Interviewer: The starting design is an 88-residue minibinder against a DUF3224 domain-containing protein from Vagococcus.

Target: MGKSLFKVNDWQEEFTIEEKIAHARAVYDIEGELTGKINVDYTILYLNYNKENSHQSSSVFEGFMIFDGEMNGRKGRFILRDKGSFIDNQYEAKVEVITGTGTGDFIGISGKGTYEPAEEGMLLNLMIN

Starting binder: MSEPAKVTVDRDDSDSDEDSADVDITVEYGGKTVTKTVKIPKRMAFEWQMFAQIIDVAQELVDKDARELTMVIEFGGREFNFTRRRKD

Structure prediction before any mutation:
Amino acid sequence: MGKSLFKVNDWQEEFTIEEKIAHARAVYDIEGELTGKINVDYTILYLNYNKENSHQSSSVFEGFMIFDGEMNGRKGRFILRDKGSFIDNQYEAKVEVITGTGTGDFIGISGKGTYEPAEEGMLLNLMIN
Amino acid sequence: MSEPAKVTVDRDDSDSDEDSADVDITVEYGGKTVTKTVKIPKRMAFEWQMFAQIIDVAQELVDKDARELTMVIEFGGREFNFTRRRKD
Repeated sequence: MGKSLFKVNDWQEEFTIEEKIAHARAVYDIEGELTGKINVDYTILYLNYNKENSHQSSSVFEGFMIFDGEMNGRKGRFILRDKGSFIDNQYEAKVEVITGTGTGDFIGISGKGTYEPAEEGMLLNLMIN
Repeated sequence: MSEPAKVTVDRDDSDSDEDSADVDITVEYGGKTVTKTVKIPKRMAFEWQMFAQIIDVAQELVDKDARELTMVIEFGGREFNFTRRRKD
């Protein structure tokens, strides 16, 4: 019990170096232990950008995810660093709560997390300290 | 500004098995419509694979070299927007 399902709600991406580096702004809905919205800015490096077959593209990325919502009755915001890759249809990432970014009921929050696949998206496993 | 492609995604669980699901992707753009059924593995990054397949289907109607690909995607009772802009 500590899993949260995130799903993309909006994705806007612009190449800053054509077919190699993009900036993306995304909005996720997240439900489960964490419930609310995540706004994230990514920098994406395409290791293999395949415009003919997008499902064959590979990338690494880093971003800052702003969570705004609720966890086990606690409400507020905190920021996570999200760093990972999408290689050979495998999404791997690690997240870390950035200490000092919590507001409301999240003042003092810290933690780390990982993702695992799910039938309907990706599950975030976040271990709060 | 270019017209967004309209995308409807329907997951057909009646033909699904434990390892994959069939997903019907319908794209409408420029007065044309294309529909494809794709089989998407459930194990890894299902939703991300689905979005990559949506892009590929849309590119049958939207020029791959267009400055901007904009889509409005309806899936599971929700609607979301996708935009990708090229650098010139």

How does it sit?

Designer: The binder's fifth strand pairs, backbone to backbone, with the target strand running from Trp11 to Phe15. On the binder's helix, Trp48 rests against target Trp11, Tyr28, Phe86 and Met122, while Asp56 hydrogen-bonds to target Ser54 and His55. These structures and all the binding effects, however plausible, are computed rather than measured.

Interviewer: What happens with the binder mutations Asp56 to Asn, Phe82 to Tyr and Arg86 to Lys?

Designer: They are predicted to be tolerated, with no real change, so the starting design stays. Asn56 trades the hydrogen bonds to target Ser54 and His55 for one to Asn53, and loop residue 86 loses its salt bridges to target Glu18 and Glu19. On the strand, Tyr82 gains a hydrogen bond to target His55, which may compensate.

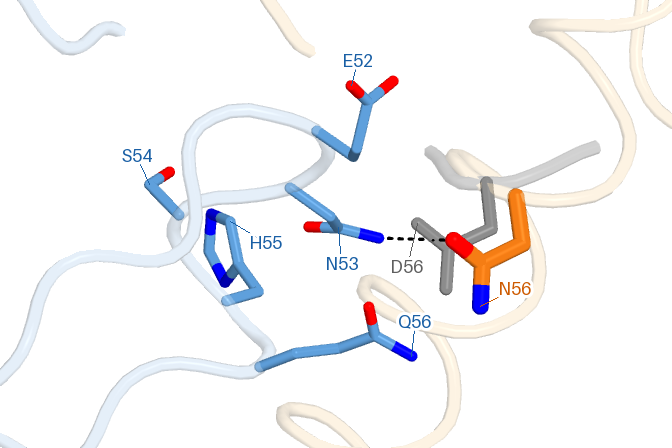
Asp56 to Asn near target Asn53, Ser54 and His55, with the old side chain gray, the new one orange and target residues blue. In every panel, a dashed line is a polar contact in that particular model; the discussion ignores those that don't recur across predictions.

Interviewer: And Asp56 to Ser with Arg84 to His?

Designer: That variant ranks worse. Serine, short and neutral, only grazes the target around Ser54. His84 still hydrogen-bonds to target Glu13, but lacks arginine's salt bridge there and its bond to target Tyr49. The pose shifts, and either mutation could be responsible.

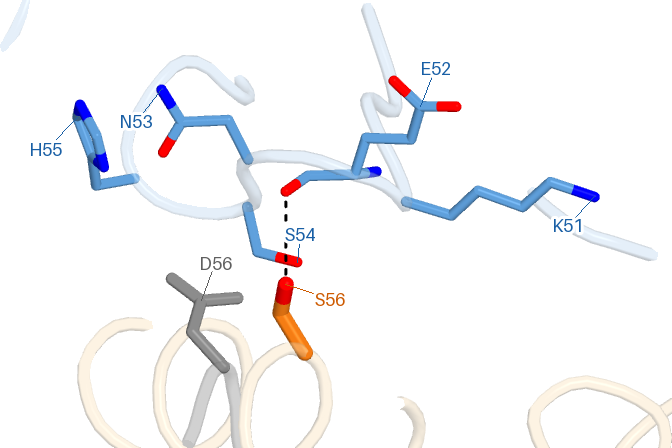
Asp56 to Ser beside target residues Lys51 through His55.

Interviewer: What about Phe75 to Tyr, Gly76 to Lys and Asn81 to Lys?

Designer: Computed binding goes up, making this the best design so far. Lys76 forms a salt bridge from its loop to target Glu120, which Tyr75 just brushes. Lys81 extends the backbone pairing to target Asn9. Charge complementarity and longer pairing may both help, but their effects aren't separated.

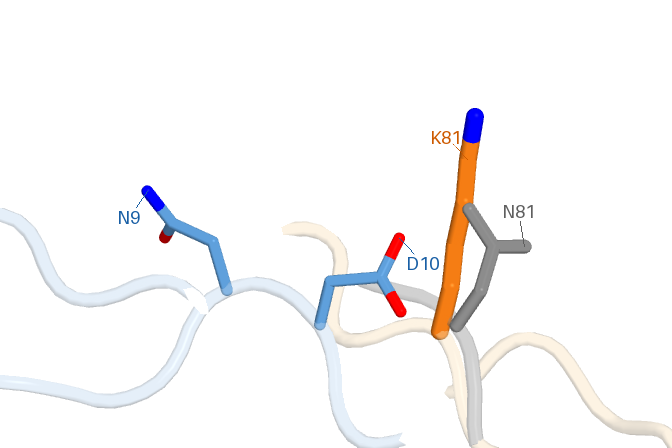
Asn81 to Lys beside target Asn9 and Asp10.

Interviewer: Building on that, Val72 to Leu and Arg85 to Lys?

Designer: The pair comes out behind in the prediction. Position 72 makes no lasting target contact, and Lys85 keeps arginine's strand pairing. Contacts with target Pro117 and Glu119 disappear elsewhere, but nothing local explains the result.

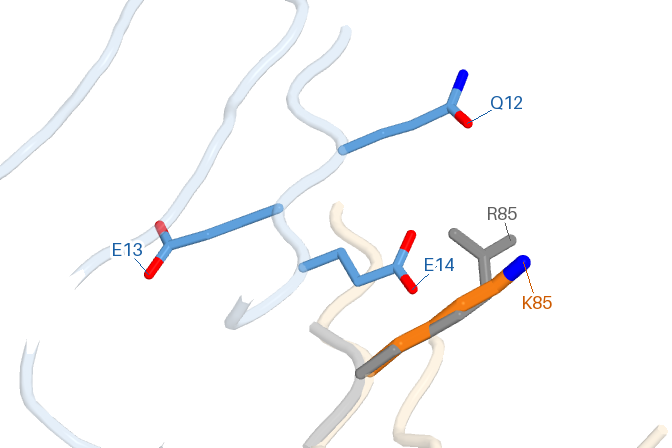
Arg85 to Lys beside target Gln12, Glu13 and Glu14.

Interviewer: Gly30 to Glu, Trp48 to Pro and Ala52 to Leu?

Designer: These are predicted to impair binding. Glu30 is off the interface, and Trp48 has no stable contact in the best design so far. The binder shifts, putting Pro48 against target Tyr28 and moving residue 52 from target His55 to Trp11. Proline lacks a backbone amide hydrogen and may distort the helix.

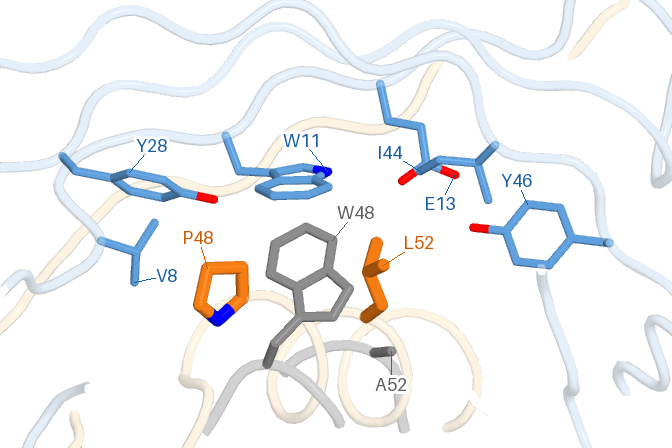
Trp48 to Pro and Ala52 to Leu near target Trp11 and Tyr28, with the old binder laid onto the new pose.

Interviewer: How do Gln53 to Ala, Glu79 to Asp and Lys81 to Thr fare?

Designer: They rank far worse. Alanine gives up most of the helix residue's contact with target His55, and Thr81 loses the backbone pairing with target Asn9. Position 79 is marginal either way. Loosening helix and strand together may explain the drop.

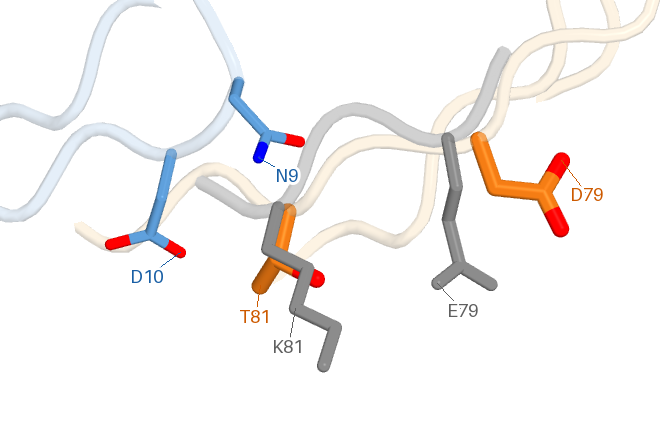
Lys81 to Thr and Glu79 to Asp beside target Asn9 and Asp10.

Interviewer: Gln53 to Thr, Arg78 to Leu and Arg86 to Gln?

Designer: Computed binding falls sharply. Beforehand, these positions touch target His55, Lys7 and Glu18 respectively, the last through a salt bridge that neutral glutamine cannot make. The variant can't be placed reliably on the target, so its contacts are unknown.

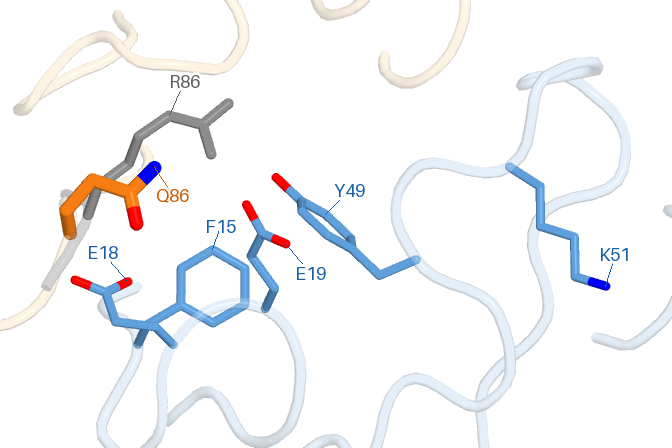
Arg86 to Gln with target Glu18, Glu19 and Lys51.

Interviewer: What do Ala45 to Leu and Lys87 to Pro do?

Designer: They are predicted to be damaging. Both lie in loops. Leucine, although larger, loses alanine's contact with target Pro117. Pro87 still lies against target Phe15 and Glu18, but gives up the contact with Thr16 and the hydrogen bond to Glu18.

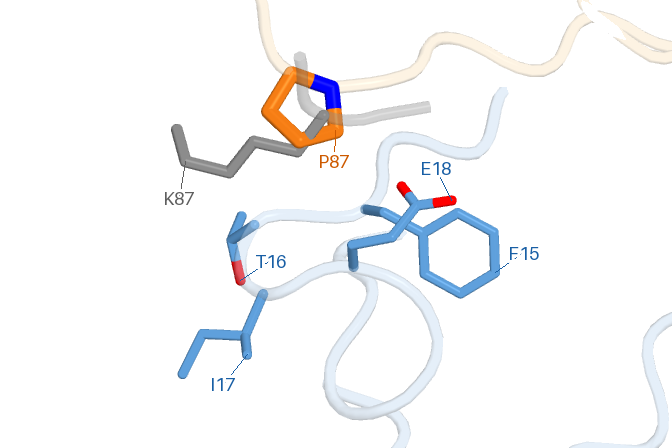
Lys87 to Pro beside target residues Phe15 through Glu18.

Interviewer: And Ala45 to Leu with Trp48 to Pro?

Designer: That comes out far behind in the prediction. Leu45 loses hold of the target, Pro48 meets target Trp11 in a shifted pose, and binder Glu47 parts from target Glu119 and Glu120. Both Pro48 variants move the binder, consistent with a disturbed helix.

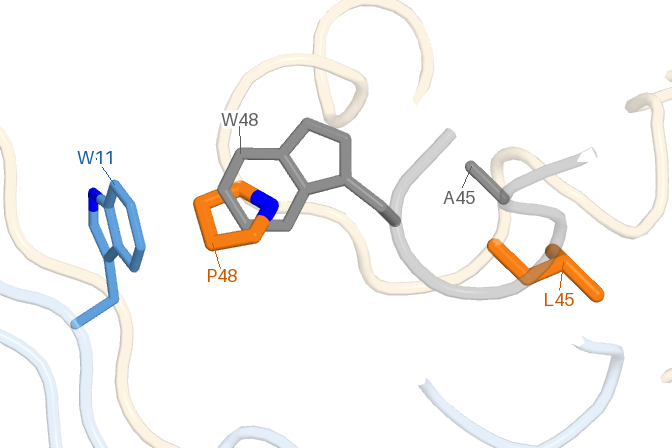
Trp48 to Pro and Ala45 to Leu with target Trp11, the old binder overlaid on the new pose.

Interviewer: Ser2 to Pro, Phe80 to Ile and Lys87 to Pro?

Designer: This set is predicted to improve binding and is carried forward. The mutated sites don't explain why: Pro2 is off the interface, Ile80 narrows a broad strand contact to target Asn9, and Pro87 retains only target Phe15. The gain may be indirect, since binder Met44 now settles against target Tyr91, Tyr115 and Glu116.

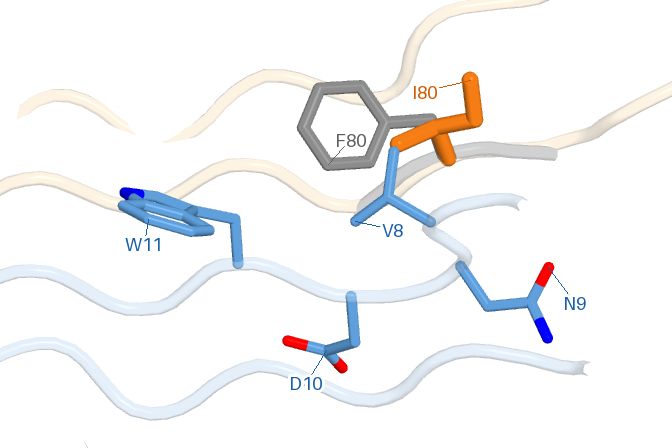
Phe80 to Ile beside target residues Val8 through Trp11.

Interviewer: What about Ala45 to Phe and Gln49 to His?

Designer: Computed binding is about level, so neither is kept. Phe45 extends its reach from target Tyr91 to neighbours including Pro117 and Met122. His49, on the helix, loses the hydrogen bond to target Asn89 and the contact with Phe86. Gains and losses may cancel.

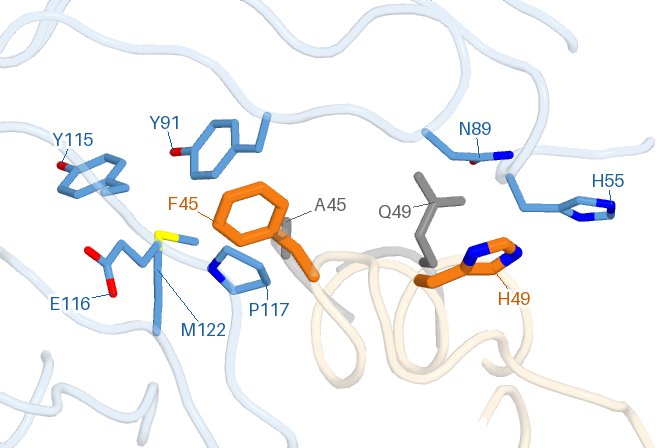
Ala45 to Phe and Gln49 to His near target Asn89, Tyr91, Pro117 and Met122.

Interviewer: Glu47 to Met and Asp88 to Asn?

Designer: The pair is predicted to be advantageous and joins the best design so far. Helix residue 47 leaves target Glu120 and Gly121 to lie against target Trp11 and Tyr28. That plausibly replaces repulsion between acids with flexible, nonpolar packing on aromatic rings. Residue 88 has no lasting contact before or after, though losing its charge could contribute.

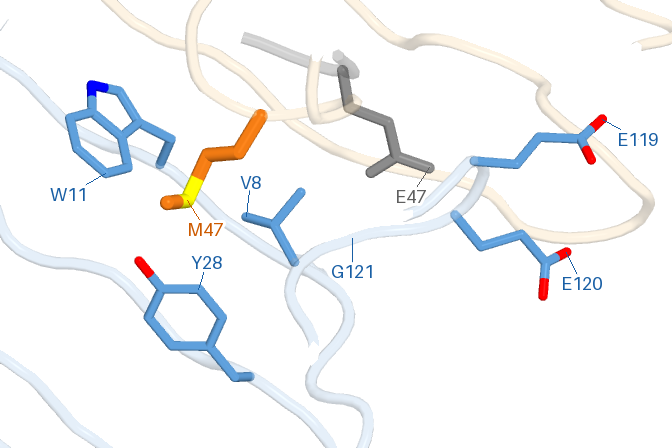
Glu47 to Met with target Trp11, Tyr28 and Glu120.

Interviewer: Gln53 to Glu, Glu79 to Asp and Lys81 to Arg?

Designer: The variant ranks worse. Arg81 adds a salt bridge to target Asp10, and the other mutated sites keep their contacts, so there is no evident local cause. Elsewhere, binder Asp56 loses its bond to the backbone of target His55, perhaps unsettled by the nearby new acid.

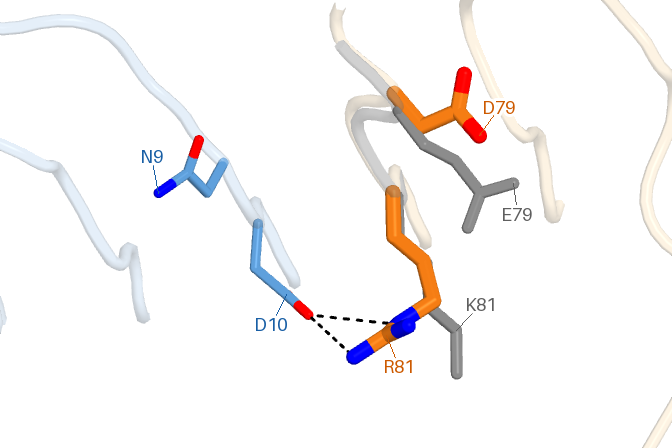
Lys81 to Arg and Glu79 to Asp beside target Asn9 and Asp10.

Interviewer: How about Ala45 to Phe, Gln49 to Arg and Arg85 to Phe?

Designer: They are predicted to impair binding severely. Phe45 exchanges target Pro117 for Tyr91, Arg49 gains a hydrogen bond to target Asn89, and Phe85 preserves the strand pairing. The cost may lie elsewhere, as binder Met47 loses target Tyr28 and binder Phe51 loses target Trp11.

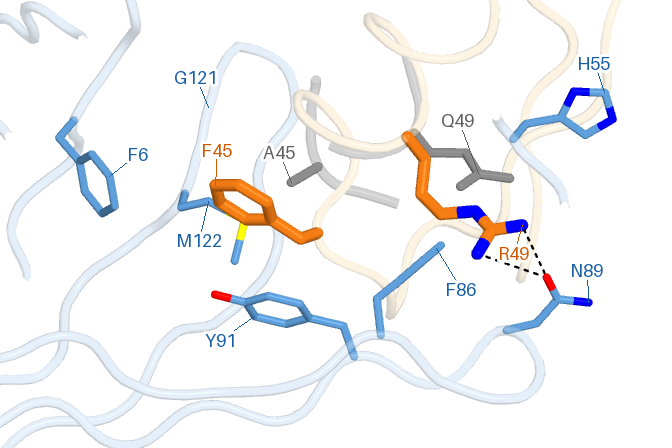
Ala45 to Phe and Gln49 to Arg near target Phe86, Asn89, Tyr91 and Met122.

Interviewer: Arg43 to Ile, Ile55 to Phe and Asp56 to Ser?

Designer: Computed binding goes down. In a shifted pose, loop residue Ile43 finds target Phe86, but neither Phe55 nor Ser56 holds a contact. As in the earlier serine variant, aspartate's hydrogen bonds to target Ser54 and His55 vanish, suggesting that they help position the helix.

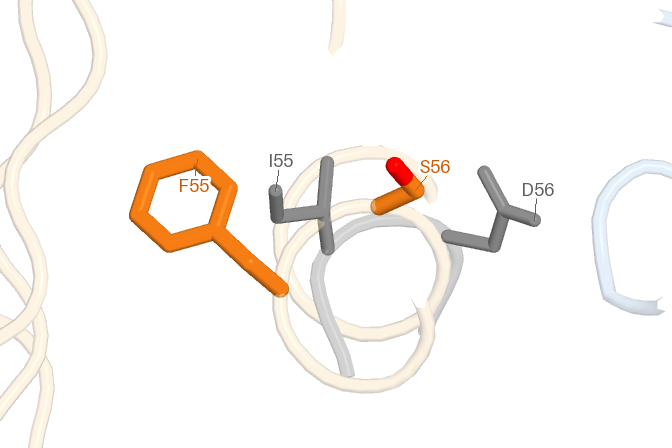
Asp56 to Ser and Ile55 to Phe, with the old binder laid onto the new pose and no target residue close enough to draw.

Interviewer: Ala45 to Leu together with Arg85 to Lys?

Designer: This ranks worse. Leu45 gives up alanine's contacts with target Pro117 and Met122, perhaps because its branched shape fits poorly. Lys85 keeps the same contacts, although neighbouring Arg86 loses its salt bridge to target Glu19.

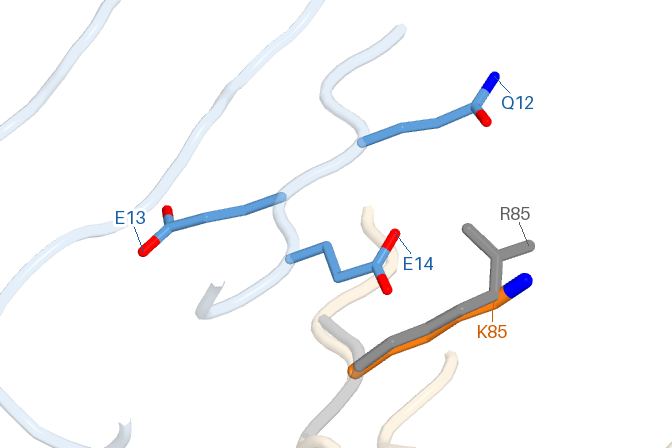
Arg85 to Lys alongside target Gln12, Glu13 and Glu14.

Interviewer: And Arg11 to Lys with Thr83 to Ile?

Designer: It comes out behind in the prediction. Loop residue Lys11 adds a salt bridge to its contact with target Glu119, and Ile83 pairs just as threonine does. Neither explains the decline, but binder Ala45 loses target Met122 and binder Met47 loses target Tyr28.

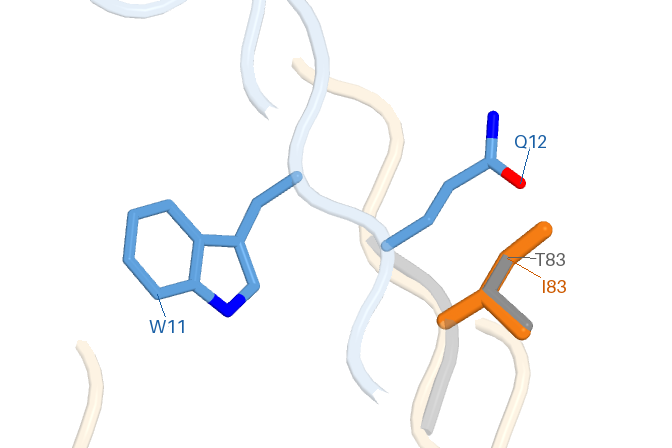
Thr83 to Ile beside target Trp11 and Gln12.

Interviewer: Which design is best overall?

Designer: The one carrying Ser2 to Pro, Glu47 to Met, Phe75 to Tyr, Gly76 to Lys, Phe80 to Ile, Asn81 to Lys, Lys87 to Pro and Asp88 to Asn. It ranks far better than the start, with a confidently predicted interface.

Final binder: MPEPAKVTVDRDDSDSDEDSADVDITVEYGGKTVTKTVKIPKRMAFMWQMFAQIIDVAQELVDKDARELTMVIEYKGREIKFTRRRPN

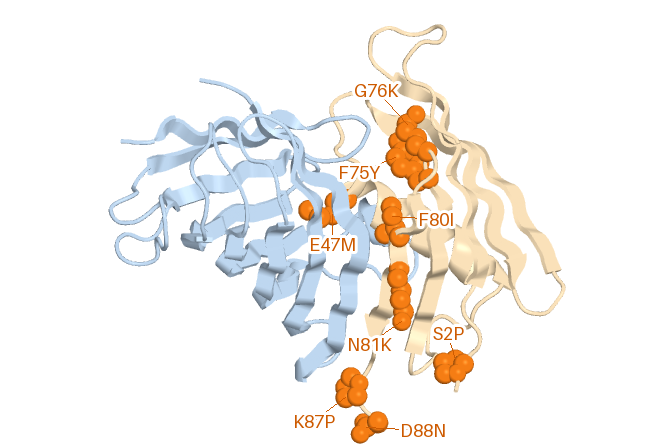
The final complex, with the target pale blue, the binder pale orange and side chains that differ from the start as orange spheres.

Interviewer: So what does this target want from a binder?

Designer: The predictions favor a strand whose positions 81, 83 and 85 pair with the target backbone from Asn9 to Phe15, best as Lys, Thr and Arg here. They favor positive side chains facing the target's acids: Arg84 at Glu13, Arg86 at Glu18 and Glu19, and Lys76 at Glu119 and Glu120. On the helix, they favor nonpolar Met47, Trp48 and Phe51 around target Trp11, and Asp56 accepting hydrogen bonds from target Ser54 and His55.

They argue against binder variants with proline at 48, serine at 56, leucine at 45, or replacements for Gln53 or Arg85, although none of these mutations appears alone. A new salt bridge or hydrogen bond is no assurance of better computed binding when existing contacts slip elsewhere.